# Side-chain swaps in a minibinder against an ArsR/SmtB family transcription factor

Target, an ArsR/SmtB family transcription factor: MEHGQERIRQLAIQFQRCQKTLAAIGDPTRQQIVLALLSGGCRGVRVGEVTAKSHLSRPAVSHHLGILREAGLISVRREGTKNYYYFDANQSLWAEMLGLFQLANDLITDAANQKMTEEDEV

Starting binder: HDHDEENKALRKILKKLEKIRKVSIKAINETMAEFAEALKYYLEEGLDDKEALRKIMRALERFVKAAVIFFTVLILMAMVMRRLEENN

The two are predicted to dock like this:
């Protein structure tokens, strides 16, 4: 209990990080772009390829890729004058979500144990 | 040679996954708002209220479940779409 408010603050910080990522991917249009990137594999996909797979203009696709990149969901690799966008499958997104899940589970478990001890005398 | 039957099944699966995707993102948005509100109330009011803490934990649990489903479905949809592209 004495560390409960600090752990809740840590939960808020981790939730805010996940919230930014989820807000970026929560848009249906950006979800279609992510799907195009994931289906393209490790090679990455150029803006023109994403545009061809969508009903969006090239500037709109580029805008959405920028939002996804700022959120940390995708990366860009430059080869000459060409930019390839790919879903970054490194552990940063999953590590943040896993950390949030682990902290939540710990807090729920600790609260259940404290409730059991305080209330279950009868 | 039998790609037509496979592709028909894959498109059927993709449609089902798309429905689950839409439901799960709606659940994420709803639980995200519930969690943020409960958390803000708990931190700003400073109330020693076990009910407020319970609301935070329940909203967080619902949010986590919805998020896992959503990302799992996205991965499955991408795998199905890739298979369809390979068959063409």
């Amino acid at each position: 209990m004495e560390h409960g408010q600090e752990r809740i603050r840590q939960l808020a910080i981790q939730f805010q990080r996940c919230q930014k990522t989820l807000a970026a991917i929560g848009d249906p249009t950006r979800q279609q772009i992510v799907l195009a990137l994931l289906s393209g594999g490790c090679r990455g996909v150029r803006v023109g390829e994403v545009t061809a797979k969508s009903h969006l203009s090239r500037p709109a696709v580029s805008h959405h890729l920028g939002i996804l990149r700022e959120a940390g969901l995708i990366s860009v690799r430059r080869e000459g004058t060409k930019n390839y966008y790919y879903f970054d499958a490194n552990q940063s997104l999953w590590a943040e979500m896993l950390g949030l899940f682990q902290l939540a589970n710990d807090l729920i478990t600790d609260a259940a144990n404290q409730k059991m001890t305080e209330e279950d005398e009868v | 040679h039998d790609h037509d039957e496979e592709n028909k099944a894959l498109r059927k699966i993709l449609k089902k996954l798309e429905k689950i995707r839409k439901v799960s993102i709606k659940a994420i948005n709803e639980t995200m708002a519930e969690f943020a509100e409960a958390l803000k109330y708990y931190l700003e009011e400073g109330l020693d209220d076990k009910e407020a803490l319970r609301k935070i934990m329940r909203a967080l649990e619902r949010f986590v479940k919805a998020a896992v489903i959503f990302f799992t479905v996205l991965i499955l949809m991408a795998m199905v779409m890739r298979r369809l592209e390979e068959n063409n």

All structures and binding outcomes here are computed, and would need experiments to confirm them.

## Trial 1: F63R

Q: Phe63, on the binder's second helix, rests against the target's Phe15 and Leu22. If the binder carried F63R, would its predicted binding get stronger?

A: No, it would weaken instead, so the starting design remains the incumbent, the best so far. Arg63 cannot be placed reliably in the model. A charged group probably suits these nonpolar neighbors poorly.

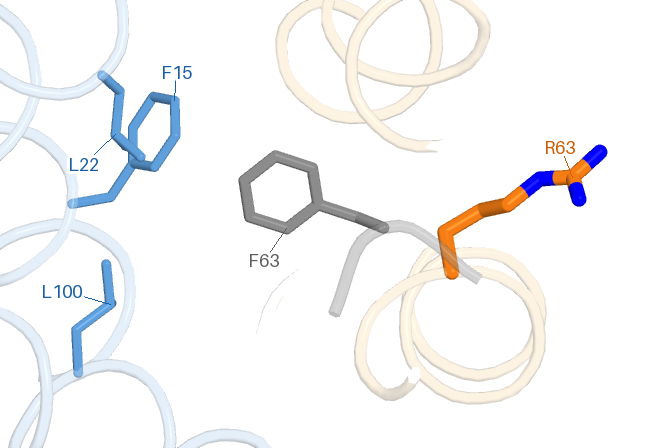
F63R beside the target's Phe15, Leu22 and Leu100, with the old side chain gray, the new one orange and target residues blue. Dashes in these pictures mark polar contacts in a single prediction; some don't hold up in repeat predictions, and the text doesn't count them.

## Trial 2: M32F

Q: Met32, on the binder's first helix, touches the same target pair, Phe15 and Leu22. Does M32F improve predicted binding?

A: No, modelled binding gets worse, and Met32 stays. The position of Phe32 is uncertain, so its contacts offer no explanation. A rigid ring may be too bulky where flexible methionine fits.

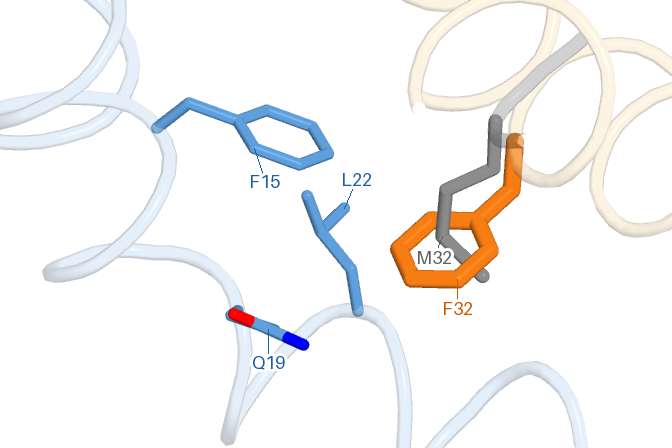
M32F with the target's Phe15, Gln19 and Leu22.

## Trial 3: I28Y

Q: Ile28, on the binder's first helix, makes no consistent contact with the target. Is predicted binding gained or reduced with I28Y?

A: Gained, by a large margin, and this variant becomes the incumbent. Tyr28 lies against the target's Leu22 and Gly26 and hydrogen-bonds to the Leu22 backbone. Nearby, binder Asn29 gains a hydrogen bond to the Gly26 backbone, while binder Ile25 and Ala36 meet target Pro28 and Phe15, respectively. Tyrosine probably spans a gap that isoleucine cannot, and glycine's lack of a side chain may let the ring approach closely.

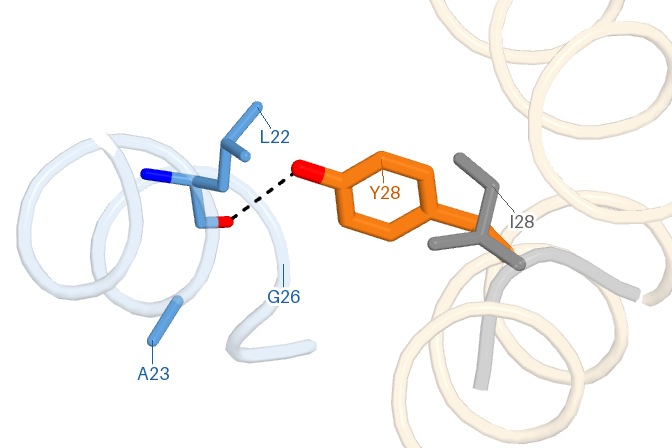
I28Y with the target's Leu22, Ala23 and Gly26.

## Trial 4: E85F

Q: Glu85, near the end of the binder's second helix, forms a salt bridge with target Lys53 but also sits close to target Glu49. Is E85F tolerated without loss of predicted affinity?

A: Yes, with computed affinity about unchanged, so the incumbent keeps Glu85. Phe85 only grazes the target's Ser39. Losing the attraction to Lys53 may be offset by relieving the repulsion from Glu49.

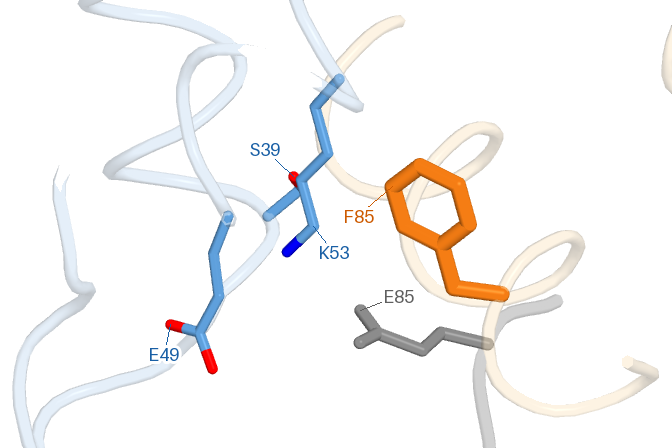
E85F with the target's Ser39, Glu49 and Lys53.

## Trial 5: M57V

Q: Met57, on the binder's second helix, leans on the target's Leu107 and Ile108. In which predicted bin does M57V belong: stronger binder, weaker binder, or no change?

A: No real change, and Met57 stays. The shorter Val57 gives up both contacts and just brushes target Ala111, which suggests that methionine's reach contributes little here.

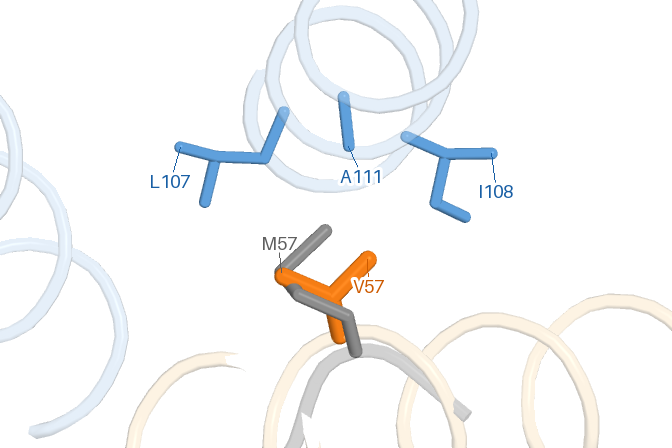
M57V with the target's Leu107, Ile108 and Ala111.

## Trial 6: Y28L

Q: The binder's Tyr28 touches target Leu22 and Gly26 and hydrogen-bonds to the Leu22 backbone. Is Y28L expected to make the binder stickier?

A: No, it is predicted to be far less sticky, and Tyr28 stays. Leu28 still touches Leu22 but loses the hydrogen bond and the Gly26 contact. Binder Asn29 also loses its bond to Gly26. With both leucine and isoleucine well behind tyrosine, hydrophobicity alone seems insufficient, although these swaps do not separate the ring's contribution from the hydroxyl's.

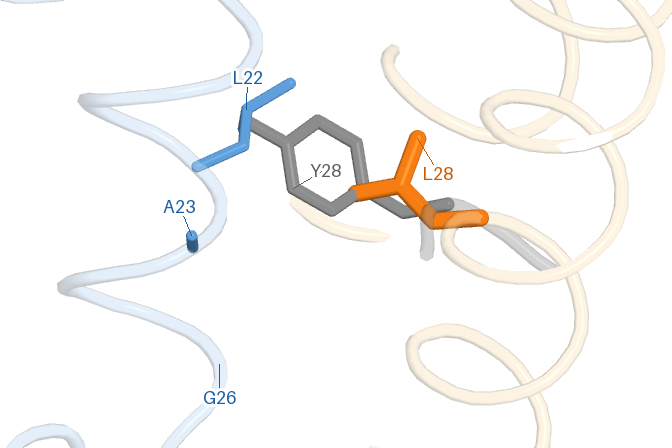
Y28L with the target's Leu22, Ala23 and Gly26.

## Trial 7: I25T

Q: Ile25, on the binder's first helix, sits against target Pro28 and Gln31. If the binder carried I25T, would its predicted binding get stronger?

A: Yes, it would, and I25T joins I28Y in the incumbent. Thr25 keeps the Pro28 contact and hydrogen-bonds to Gln31, while binder Arg21 gains a hydrogen bond to the Pro28 backbone. Threonine probably suits this partly polar patch because it branches like isoleucine but offers a hydroxyl to the glutamine's amide.

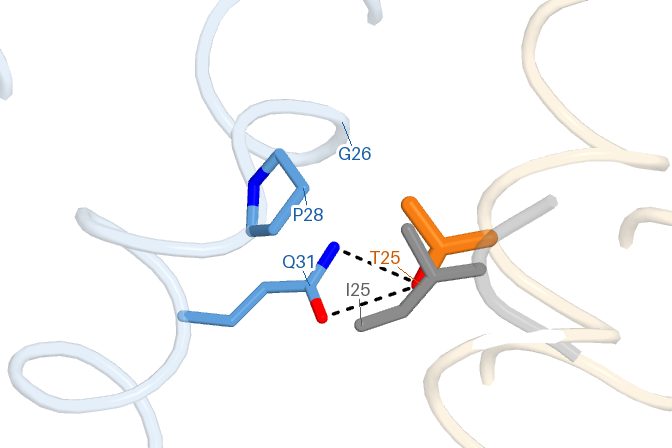
I25T with the target's Gly26, Pro28 and Gln31.

## Trial 8: I56L

Q: Ile56, on the binder's second helix, contacts the target's Ile8. Does I56L improve predicted binding?

A: Yes, and the incumbent takes on Leu56, which touches the same Ile8. Elsewhere, binder Phe71 gains contact with target Met97, while binder Leu39, Leu53 and Leu60 lose some packing. These contacts do not clearly explain the gain; leucine's greater preference for helices may contribute.

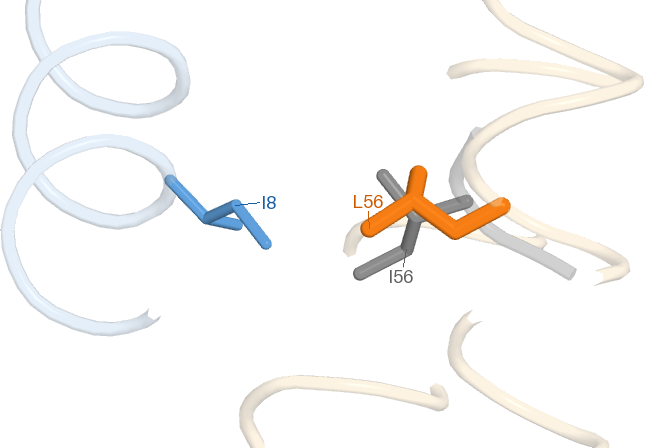
I56L with the target's Ile8.

## Trial 9: M32I

Q: The binder's Met32 still lies against target Phe15 and Leu22. Is predicted binding gained or reduced with M32I?

A: Neither; it is about unchanged, and Met32 stays. Ile32 retains Phe15 but loses Leu22. Taken with M32F, this suggests that the site accepts a medium-sized nonpolar side chain more readily than an aromatic ring.

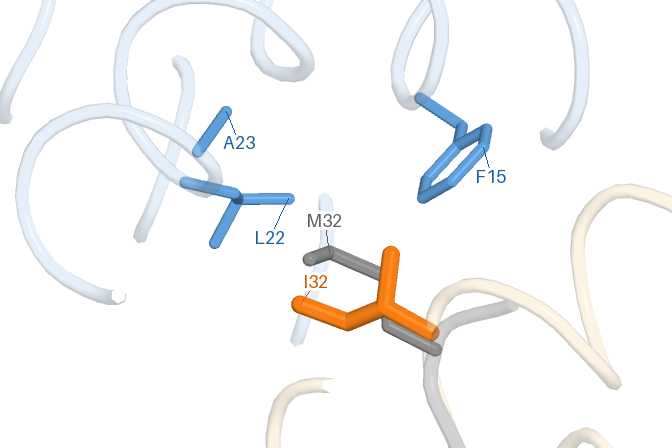
M32I with the target's Phe15, Leu22 and Ala23.

## Trial 10: E61L

Q: Glu61, on the binder's second helix, touches the target's Ile108. Is E61L tolerated without loss of predicted affinity?

A: Yes, with modelled affinity much the same, so the incumbent stands. Leu61 also touches Ile108. Glutamate's carbon stem may already supply what little packing this position offers.

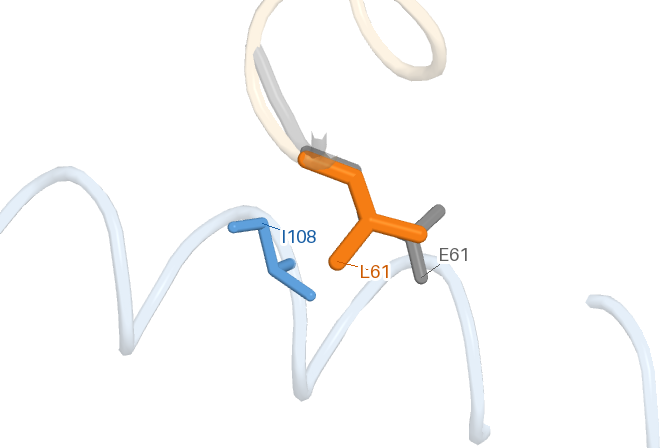
E61L with the target's Ile108.

## Trial 11: E61K

Q: E61K reverses the charge of the binder's Glu61, which rests on target Ile108. Does the prediction sort it as a stronger binder, a weaker binder, or no change?

A: No appreciable change, and Glu61 stays. Lys61 keeps the Ile108 contact. Negative, nonpolar and positive side chains fare alike, so charge appears to matter little here.

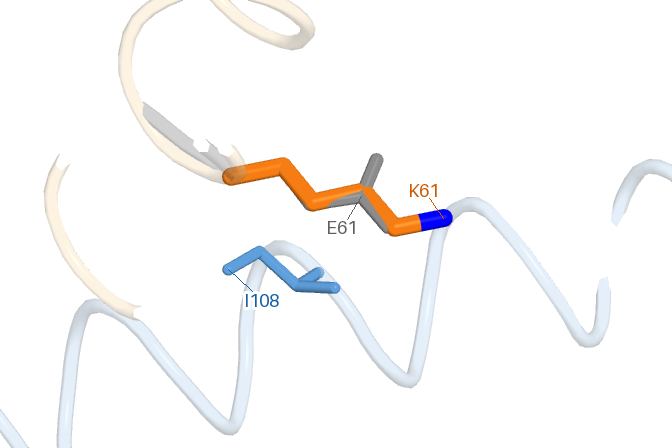
E61K with the target's Ile108.

## Trial 12: M57I

Q: The binder's Met57 reaches target Leu107 and Ile108. Is M57I expected to make the binder stickier?

A: No, predicted binding is about level, and the incumbent holds. Ile57 meets target Ala111 instead, while binder Leu60 picks up Leu107. As with valine, the result suggests that methionine's particular contacts are dispensable.

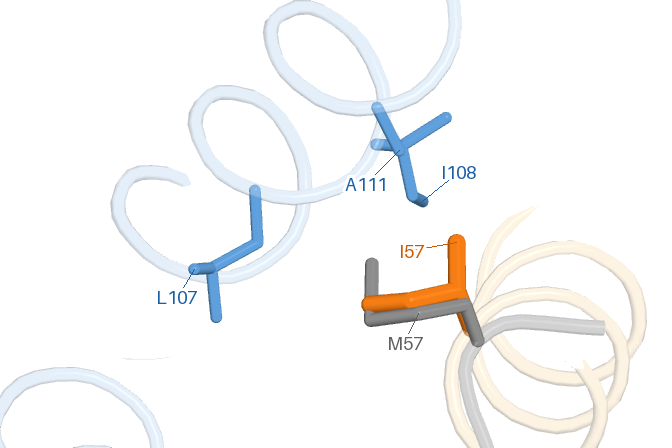
M57I with the target's Leu107, Ile108 and Ala111.

## Trial 13: N29H

Q: Asn29, on the binder's first helix, touches target Gly26 and hydrogen-bonds to its backbone. If the binder carried N29H, would its predicted binding get stronger?

A: No, it would weaken, and Asn29 stays. His29 keeps both interactions, so the contacts leave the loss unexplained. The larger ring may fit less comfortably so close to the target's backbone.

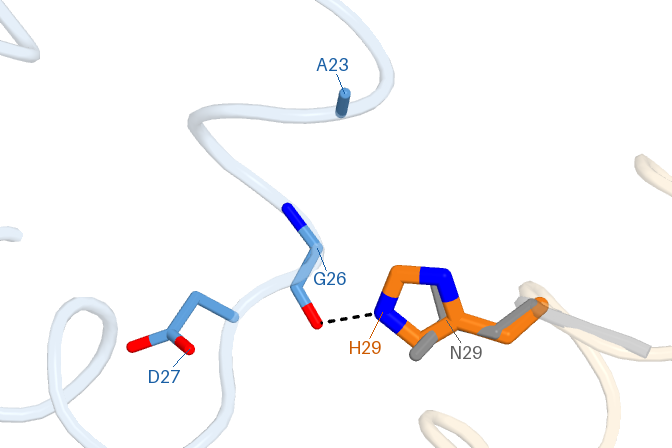
N29H with the target's Ala23, Gly26 and Asp27.

## Trial 14: F63E

Q: In the incumbent, the binder's Phe63 nestles against target Phe15 and Phe101. Does F63E improve predicted binding?

A: No, computed binding is worse, and Phe63 stays. Glu63 makes only glancing contact with Phe101. Since arginine also does worse, this nonpolar site probably disfavors trading its ring for a charge of either sign.

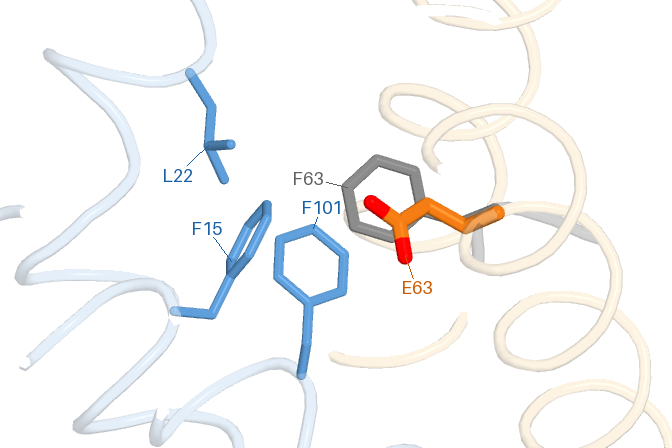
F63E with the target's Phe15, Leu22 and Phe101.

## Trial 15: V64L

Q: Val64, on the binder's second helix, contacts target Ile108. Is predicted binding gained or reduced with V64L?

A: Neither; it stays about level, and the incumbent keeps Val64. Leu64 reaches target Phe101 and Asn105 as well as Ile108, but binder Phe71 loses target Met97. The gains and losses may cancel.

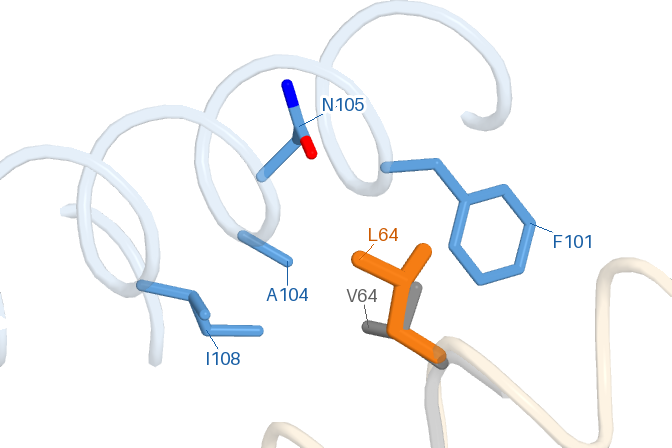
V64L with the target's Phe101, Ala104, Asn105 and Ile108.

## Trial 16: L39W

Q: Leu39, on the binder's first helix, rests on target Ala12. Is L39W tolerated without loss of predicted affinity?

A: No, modelled affinity falls, and Leu39 stays. Trp39 spreads across target Ile8, Leu11, Ala12 and Phe15, but binder Leu56, Phe63 and Phe71 lose contact with target Ile8, Phe15 and Met97, respectively. The bulky indole probably makes its own contacts at the expense of the second helix.

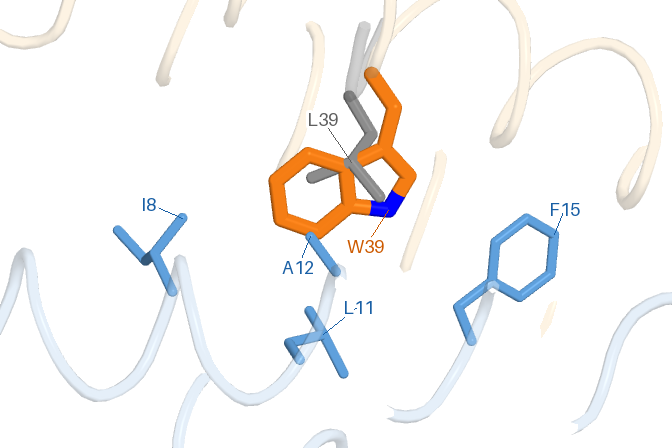
L39W with the target's Ile8, Leu11, Ala12 and Phe15.

## What this target wants from a binder

The best design overall carries I25T, I28Y and I56L. It is predicted to bind far better than the start, and its interface is modelled with confidence.

Its sequence: HDHDEENKALRKILKKLEKIRKVSTKAYNETMAEFAEALKYYLEEGLDDKEALRKLMRALERFVKAAVIFFTVLILMAMVMRRLEENN

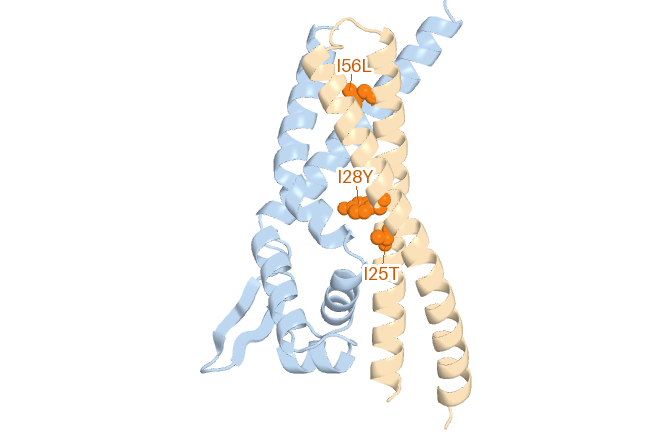
The whole complex, with the target pale blue, the binder pale orange and the side chains changed by I25T, I28Y and I56L as orange spheres.

The predictions favor a first helix that offers hydrogen bonds to the target's stretch from Leu22 to Gln31. Tyrosine at binder position 28 has the largest effect, threonine does better than isoleucine at 25, and asparagine does better than histidine at 29. Binder Arg21 adds further hydrogen bonds in the model.

Against the target's nonpolar face, around Ile8, Ala12, Phe15 and Phe101, the predictions favor a binder with phenylalanine at 63, leucine at 39 and 56, and methionine or isoleucine at 32. The binder's Phe35, Leu60, Phe70, Phe71, Leu74 and Met81 extend this packing, though no swap tests them. Binder positions 57, 61, 64 and 85 accept the alternatives tried without clear gain or loss.

The predictions disfavor leucine or isoleucine at binder position 28, a charge at 63, and the bulkier rings tried at 29, 32 and 39, even when the new side chain touches more of the target.